# Nanobody mutations against a cyanobacterial ubiquitin-like domain

The site on this ubiquitin-like domain-containing protein from Cyanophyceae sets an acidic helix beside a patch of nonpolar side chains. A binder has to cover that mixed surface while compensating the carboxylates for the water they lose.

Target sequence: METIKVTVRTVDGNFKKTTDVPGDMLIEDFQEQAQELANLSSVPCHLLLSLDKTTKILQGNDTFQGAGIQPGSLLTLTPNAEGGY

Starting nanobody: QVQLQESGGGLVQAGGSLRLSCTTSGFTEDILSMSWFRQAPGEEREFVGRISLRDGTTRYADSVKGRFTISRDNAKNTFYLQMNSLKTEDTAVYYCAAVLRFSVPIYWGQGTQVTVSS

Predicted starting complex, target first:
Amino acid sequence: METIKVTVRTVDGNFKKTTDVPGDMLIEDFQEQAQELANLSSVPCHLLLSLDKTTKILQGNDTFQGAGIQPGSLLTLTPNAEGGY
Amino acid sequence: QVQLQESGGGLVQAGGSLRLSCTTSGFTEDILSMSWFRQAPGEEREFVGRISLRDGTTRYADSVKGRFTISRDNAKNTFYLQMNSLKTEDTAVYYCAAVLRFSVPIYWGQGTQVTVSS
């Protein structure tokens, strides 16, 4: 099983963590873990993948490998607009 | 120490039903979610369904939606996959997978074979 080194942060910068994630990890599982660690477990969020000039909203039913997440990628945990922050 | 054990697999006729079990032991940290995956010979492992232990919500792959149901017996540390209206394309080895609240590793069971004959 290969792992992918990523950094996940909150928009406000109060939470940031670099970790190795198994490629077959579901995006929604990682997001839920990150929300727990960032004290956002009750806040509806989505996870953004930073690309060169844009961002991509990750789909919870994908795996890290299936979503094409590269080593060194930056992920941003972002509250949903419709659910507040 | 952490262990997941699937059981309940076997041979079943198309249109039939089968219930798989995933028994957990040795966990010292709360389980965040339990998922079921399956893998047919020569294919990639495929997501089947997931239950969040935080709020009990479930999500299923489109190919099984309406036919498969995940449930939990907290008293027995066991998760179930109820499979109804089985099709030959459901033939696979089925795995349960646990993700813990704060630990990144995924914990996999050894798998149980489900064979659906026409």

All structures and binding outcomes here come from computation, and none has been measured. Nanobody numbering is sequential along the chain, and every mutation is in the binder.

At the start, the binder's CDR1 and CDR2 loops face the target's acidic Glu28, Asp29 and Glu32. CDR3 runs from the target's Val21, Pro22 and Met25 to Gln33, Glu36 and Leu37 on the helix. Framework residues Phe37 and Phe47 rest against the target's Leu26.

## Arg50→Tyr

Arg50→Tyr is predicted to impair binding severely relative to the start. In CDR2, Arg50 forms salt bridges with the target's Glu28, Asp29 and Glu32. A neutral ring cannot balance that cluster of charge, which may be why the mutant has no reliable bound structure.

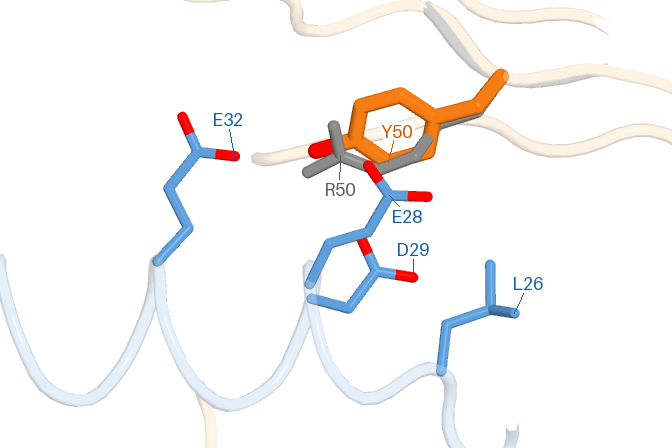
Arg50→Tyr overlaid on the earlier pose, with the old side chain gray, the new one orange, and target Leu26, Glu28, Asp29 and Glu32 blue. These views use one predicted model apiece and draw its polar contacts as dashes; the description keeps to bonds found in a majority of the models.

## Leu32→Gly

Leu32→Gly retains about the starting design's predicted affinity. In CDR1, leucine lies against the target's Glu32 and Gln33, whereas glycine only grazes Glu32. Binder Arg54 now leans on that glutamate, perhaps compensating, although binder Asp55 also brings a like charge close. Leucine stays.

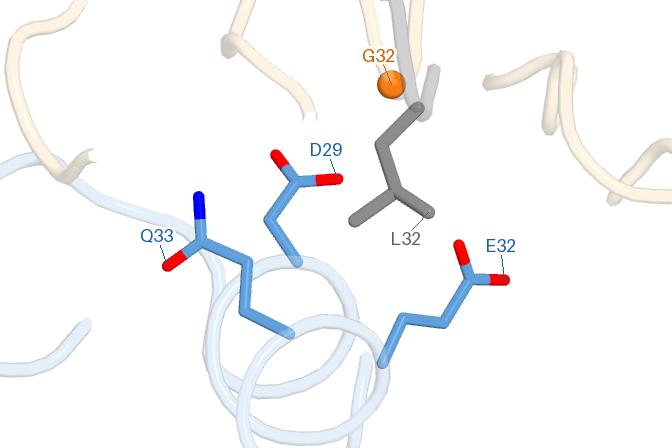
Leu32→Gly beside target Asp29, Glu32 and Gln33.

## Ser33→Asn

Once Ser33→Asn is made, the modelled interaction is weakened. The CDR1 serine hydrogen-bonds to the target's Asp29. Asparagine can also donate hydrogen bonds but may be too long here, though its placement is too uncertain to confirm that.

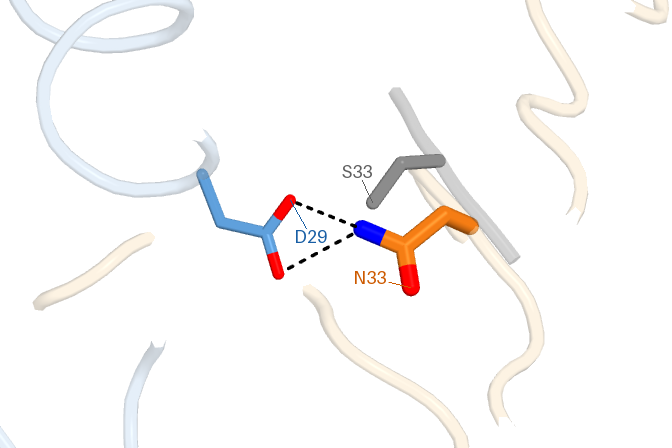
Ser33→Asn beside target Asp29.

## Ser33→His and Val99→Ala

The predicted outcome for Ser33→His with Val99→Ala, compared with the start, is a large loss. The pair replaces the hydroxyl bonded to the target's Asp29 and trims a CDR3 side chain touching target Met25 and Asp29. No dependable pose emerges, and either change could be responsible.

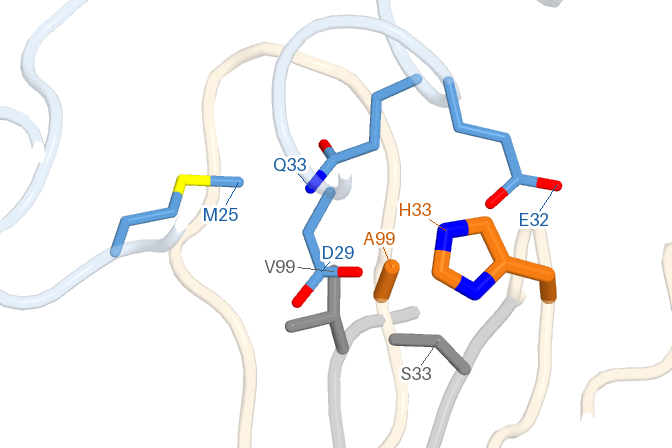
Ser33→His and Val99→Ala with target Met25, Asp29, Glu32 and Gln33.

## Arg50→Gln and Arg59→Lys

Arg50→Gln with Arg59→Lys is expected to impair binding greatly. Both CDR2 arginines pair with the target's Glu28. Glutamine drops the charge, while lysine keeps it without arginine's broad hydrogen-bonding group. Poorer pairing with the acids is plausible, but the mutant cannot be placed with confidence.

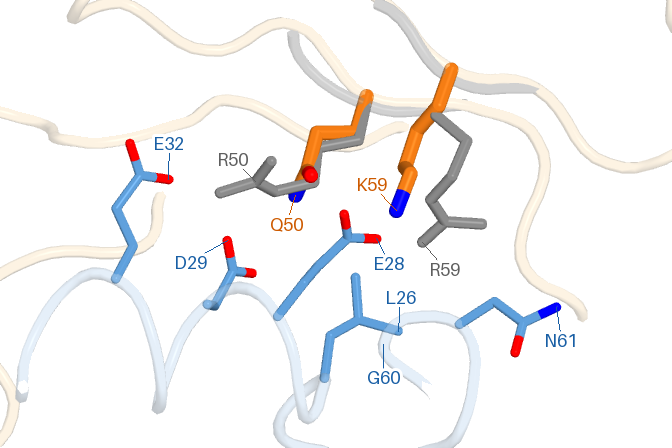
Arg50→Gln and Arg59→Lys overlaid on the earlier pose, near target Glu28, Asp29, Glu32 and Asn61.

## Leu32→Phe, Met34→Val and Leu100→Arg

With Leu32→Phe, Met34→Val and Leu100→Arg, predicted affinity stays near that of the start. Phe32 still touches the target's Gln33, and CDR1 position 34 has no lasting target contact either way. In CDR3, positions 100 and 103 lose backbone hydrogen bonds to target Gln33 while Phe102 gains one, apparently an even trade. These mutations are set aside.

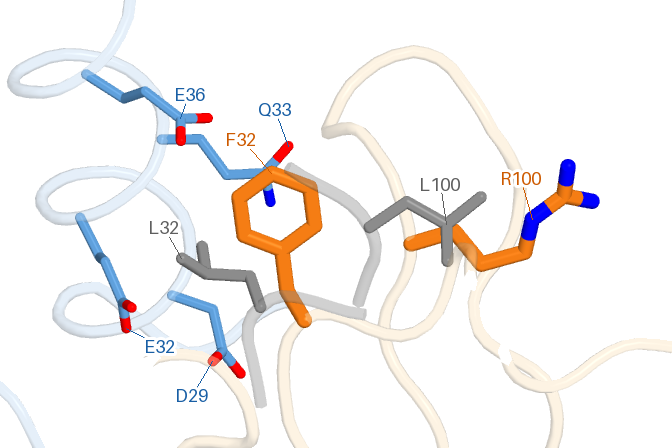
Leu32→Phe and Leu100→Arg with target Asp29, Glu32, Gln33 and Glu36.

## Arg54→Glu

Once Arg54→Glu is made, the computed interaction is badly undermined, with no trustworthy pose. This CDR2 arginine only brushes the target's Glu32, Glu36 and Ser41. Charge acts without close contact, however, so an acid here probably repels those glutamates.

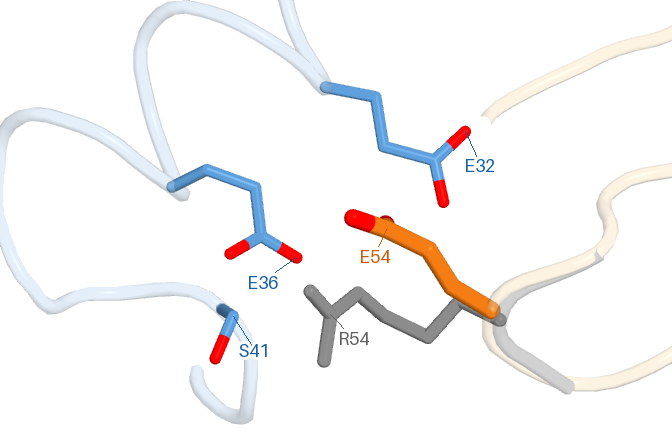
Arg54→Glu overlaid on the earlier pose, near target Glu32, Glu36 and Ser41.

## Ser33→Arg

The predicted outcome for Ser33→Arg, against the start, is a large loss. A cation might seem to suit the target's Asp29, serine's hydrogen-bond partner, yet the mutant finds no convincing pose. Taken with asparagine and histidine, this suggests that the position has little room.

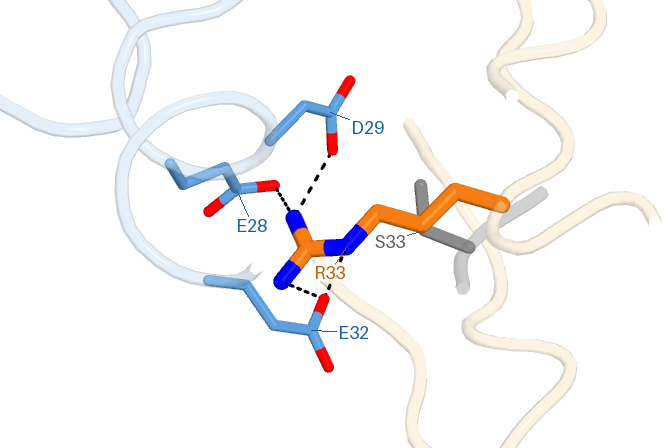
Ser33→Arg beside target Glu28, Asp29 and Glu32.

## Leu32→Tyr and Ser52→Thr

Leu32→Tyr with Ser52→Thr is predicted to improve binding. Tyr32 keeps leucine's contacts and adds a hydrogen bond to the target's Glu32, while CDR2 position 52 gives up its own. Binder Phe102 gains contact with target Lys17, Thr19 and Met25.

These gains seem to outweigh the loss of salt bridges from Arg45 and Arg101 to target Asp24 and Glu36, respectively, and of Leu100's backbone bond. Both mutations carry forward in the best design so far.

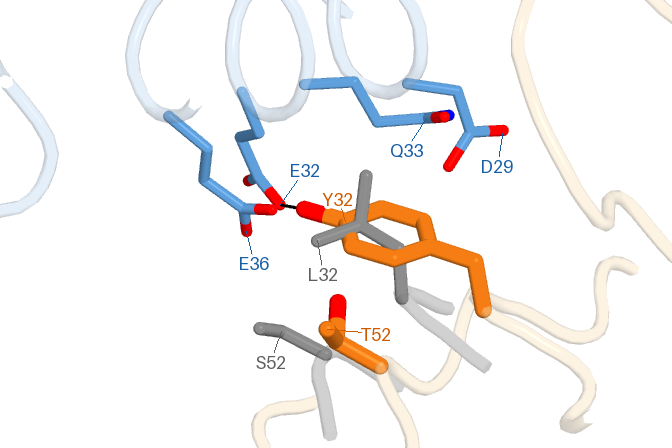
Leu32→Tyr and Ser52→Thr with target Asp29, Glu32, Gln33 and Glu36.

## Ser33→His, Arg54→His and Val99→Tyr

With Ser33→His, Arg54→His and Val99→Tyr, predicted affinity falls far below that of the best design so far. Rings replace small side chains beside the target's Asp29, and the arginine that now pairs with target Glu36 is removed. Crowding and lost charge may both contribute, but the bound geometry is uncertain.

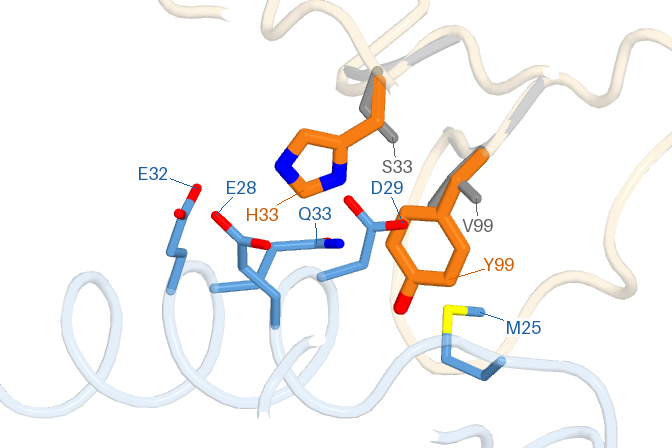
Ser33→His and Val99→Tyr overlaid on the earlier pose, near target Met25, Asp29, Glu32 and Gln33.

## Tyr32→Phe and Arg54→Ser

Once Tyr32→Phe and Arg54→Ser are made, the modelled interaction is much weaker. The ring still lies against the target's Glu32 and Gln33, but its hydrogen bond is gone, as is Arg54's salt bridge to target Glu36. Polar contacts appear to matter, though their separate contributions are unknown.

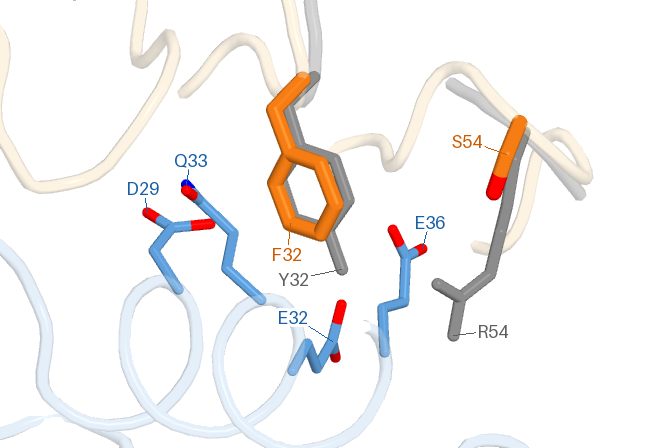
Tyr32→Phe and Arg54→Ser with target Asp29, Glu32, Gln33 and Glu36.

## Tyr32→Trp and Phe102→Tyr

The computed outcome for Tyr32→Trp with Phe102→Tyr is a large loss against the best design so far. Trp32 preserves the hydrogen bond to the target's Glu32. Phe102 nestles among target Lys17, Thr19, Met25, Phe30, Gln33, Ala34 and Leu37, whereas Tyr102 keeps only Leu37 and the backbone bond to Gln33. This largely nonpolar pocket may exclude a hydroxyl, although tryptophan could share the blame.

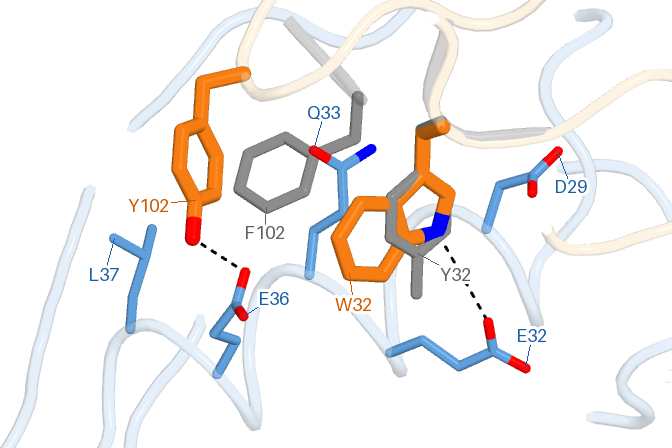
Tyr32→Trp and Phe102→Tyr, with the old binder overlaid on the new pose, near target Glu32, Gln33, Glu36 and Leu37.

## Ile106→Val

Ile106→Val is expected to improve binding. Both CDR3 side chains touch the target's Asp24 and Met25, and Phe102 loses its contact with target Ala34, so the contacts do not explain the gain. Val106 joins Tyr32 and Thr52 in the best design so far.

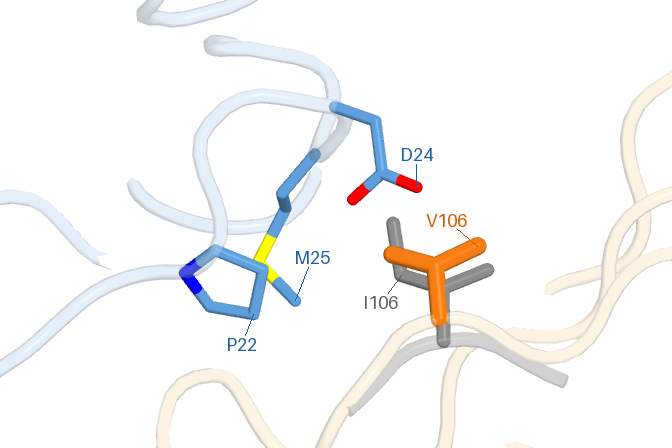
Ile106→Val beside target Pro22, Asp24 and Met25.

## Ser35→Ala, Arg50→Tyr and Arg54→Ser

With Ser35→Ala, Arg50→Tyr and Arg54→Ser, predicted affinity drops sharply, and no pose is reliable. Ser35 in CDR1 merely skims the target's Leu26, while the arginines form salt bridges along the acidic helix. Their removal is the likelier cause, since Arg50→Tyr is damaging alone.

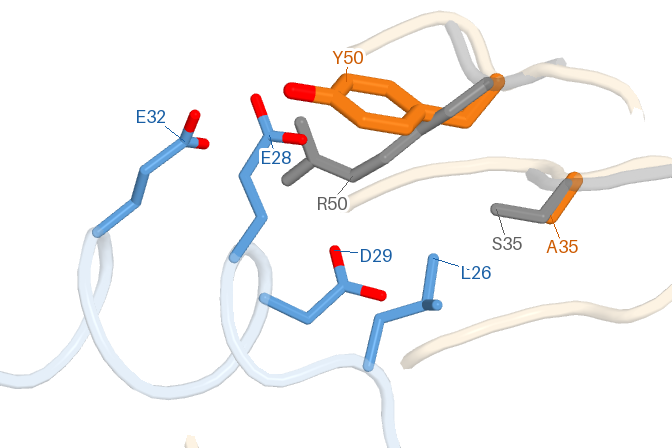
Ser35→Ala and Arg50→Tyr overlaid on the earlier pose, near target Leu26, Glu28, Asp29 and Glu32.

## Tyr32→Leu and Asp55→Arg

Once Tyr32→Leu and Asp55→Arg are made, the predicted interaction is weakened. Leucine touches the target's Gln33 but cannot hydrogen-bond to Glu32, and binder Val99 loses contact with target Met25. In CDR2, Arg55 replaces an unengaged aspartate and just reaches target Ser41, apparently offering little in return.

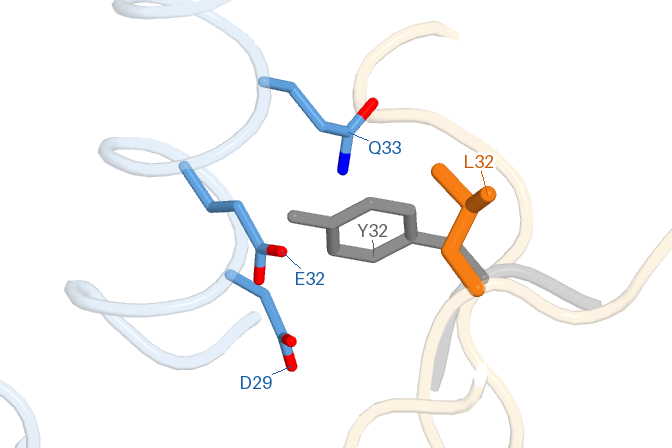
Tyr32→Leu beside target Asp29, Glu32 and Gln33.

## Arg59→Asn, Val99→Ile and Phe102→Ile

The modelled outcome for Arg59→Asn, Val99→Ile and Phe102→Ile is a large loss against the best design so far. Asn59 gives up the salt bridge to the target's Glu28, and Ile99 loses target Met25. Ile102 stays against the helix but misses target Lys17, Thr19, Met25 and Leu37. Lost charge pairing and a poorly filled pocket may both count.

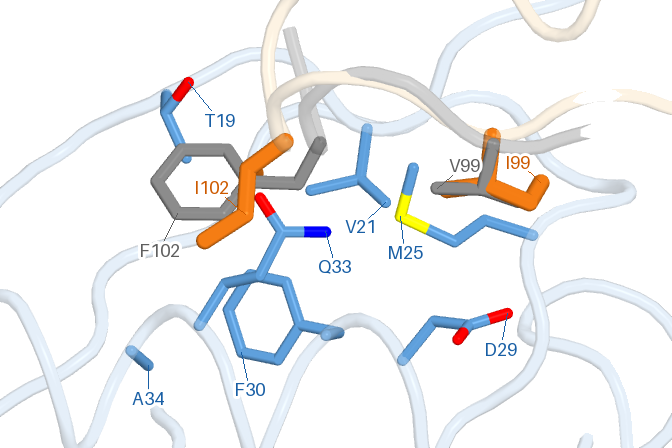
Val99→Ile and Phe102→Ile with target Thr19, Met25, Asp29, Phe30, Gln33 and Ala34.

## Asp55→Arg

Asp55→Arg alone is a predicted wash and is not kept. Neither side chain engages the target steadily, and new hydrogen bonds from Tyr32 to target Glu36 and from Arg59 to target Asn61 bring no evident benefit. This points to leucine as the liability in the Tyr32→Leu and Asp55→Arg mutant.

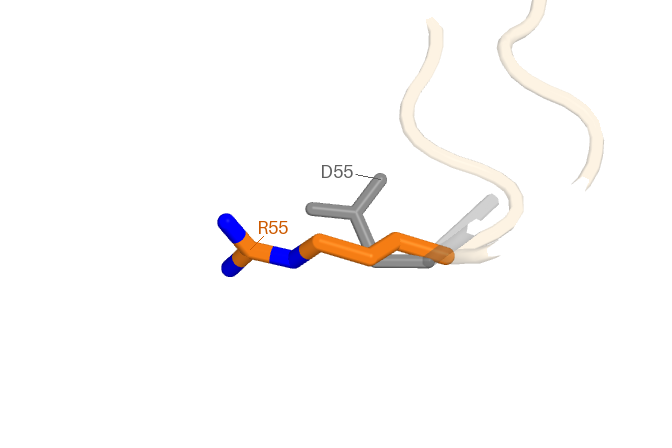
Asp55→Arg, with no target residue near enough to be drawn.

## Tyr32→Thr, Thr52→Ser and Asp55→Arg

With Tyr32→Thr, Thr52→Ser and Asp55→Arg, predicted affinity improves over the best design so far. Position 32 moves its hydrogen bond from the target's Glu32 to Gln33. That glutamate now accepts a hydrogen bond from binder Ser52 and forms a salt bridge with Arg55, and Leu100 regains its backbone bond to target Gln33.

The smaller neighbors may let Arg55 reach a partner that it misses when introduced alone. All three mutations carry forward.

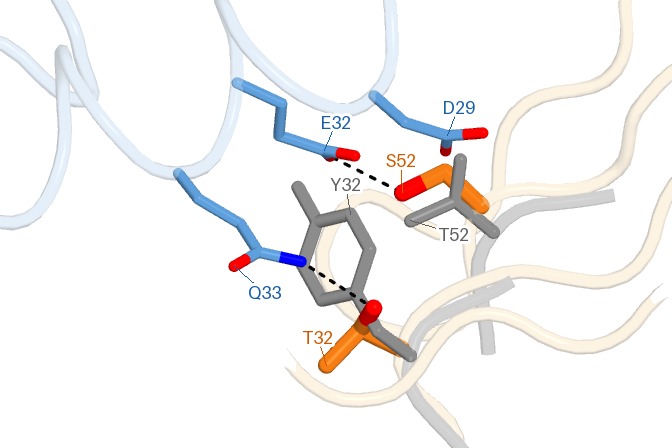
Tyr32→Thr and Thr52→Ser with target Asp29, Glu32 and Gln33.

## Arg54→Ser, Arg55→Asp and Phe102→Tyr

Once Arg54→Ser, Arg55→Asp and Phe102→Tyr are made, the computed interaction is severely undermined. The arginines' salt bridges to the target's Glu36 and Glu32 disappear, Asp55 puts negative charge near the latter, and Tyr102 loses steady contact with the target. A Ser54 hydrogen bond to target Glu32 and an Arg101 salt bridge to target Glu36 seem inadequate compensation.

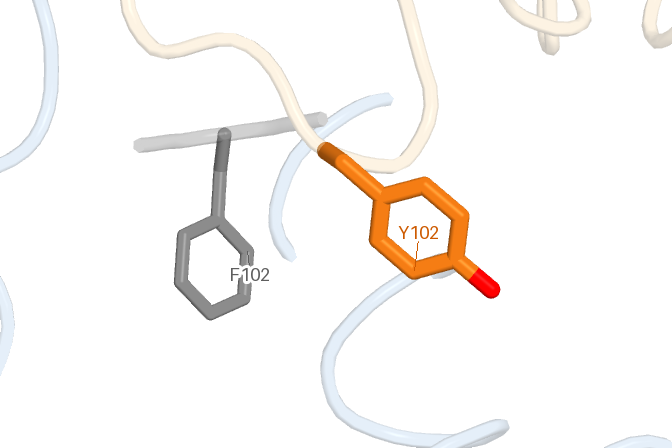
Phe102→Tyr, with the old binder overlaid on the new pose and no target residue near enough to be drawn.

## What this target wants from a binder

The best design overall is the Tyr32→Thr, Thr52→Ser and Asp55→Arg mutant. It differs from the start by Leu32→Thr, Asp55→Arg and Ile106→Val, and is predicted to bind far better, with a confidently modelled interface.

Final sequence: QVQLQESGGGLVQAGGSLRLSCTTSGFTEDITSMSWFRQAPGEEREFVGRISLRRGTTRYADSVKGRFTISRDNAKNTFYLQMNSLKTEDTAVYYCAAVLRFSVPVYWGQGTQVTVSS

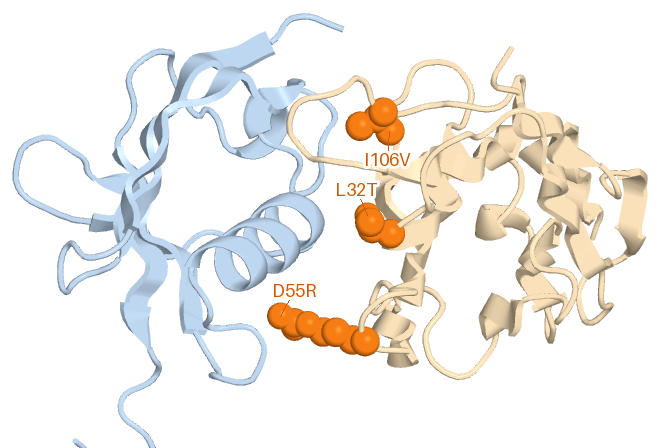
The final complex, with the target pale blue, the binder pale orange and side chains that differ from the start as orange spheres.

The predictions favor an arginine-rich CDR2 along the acidic helix. Arg50 pairs with the target's Glu28, Asp29 and Glu32, Arg54 with its Glu36, and Arg59 with its Glu28. Arg55 reaches target Glu32 only in the mutant that also has Thr32 and Ser52, so those positions are best chosen together.

In CDR1, they favor a small serine at 33 for the target's Asp29. Position 32 tolerates varied sizes, with hydrogen-bonding tyrosine or threonine in the improved designs. CDR3 does best with Phe102 in the pocket around target Met25, Phe30 and Leu37, and compact valines at 99 and 106. Framework Phe37 and Phe47 cover target Leu26, and Trp108 bonds to target Asp24, although these positions are untested.

The predictions argue against tyrosine at 50, an acid at 54 and larger residues at 33. They also disfavor neutral residues at 54 and replacements for Arg59 or Phe102, though that evidence comes only from combined mutations. Added positive charge appears useful only where it has room to reach a carboxylate.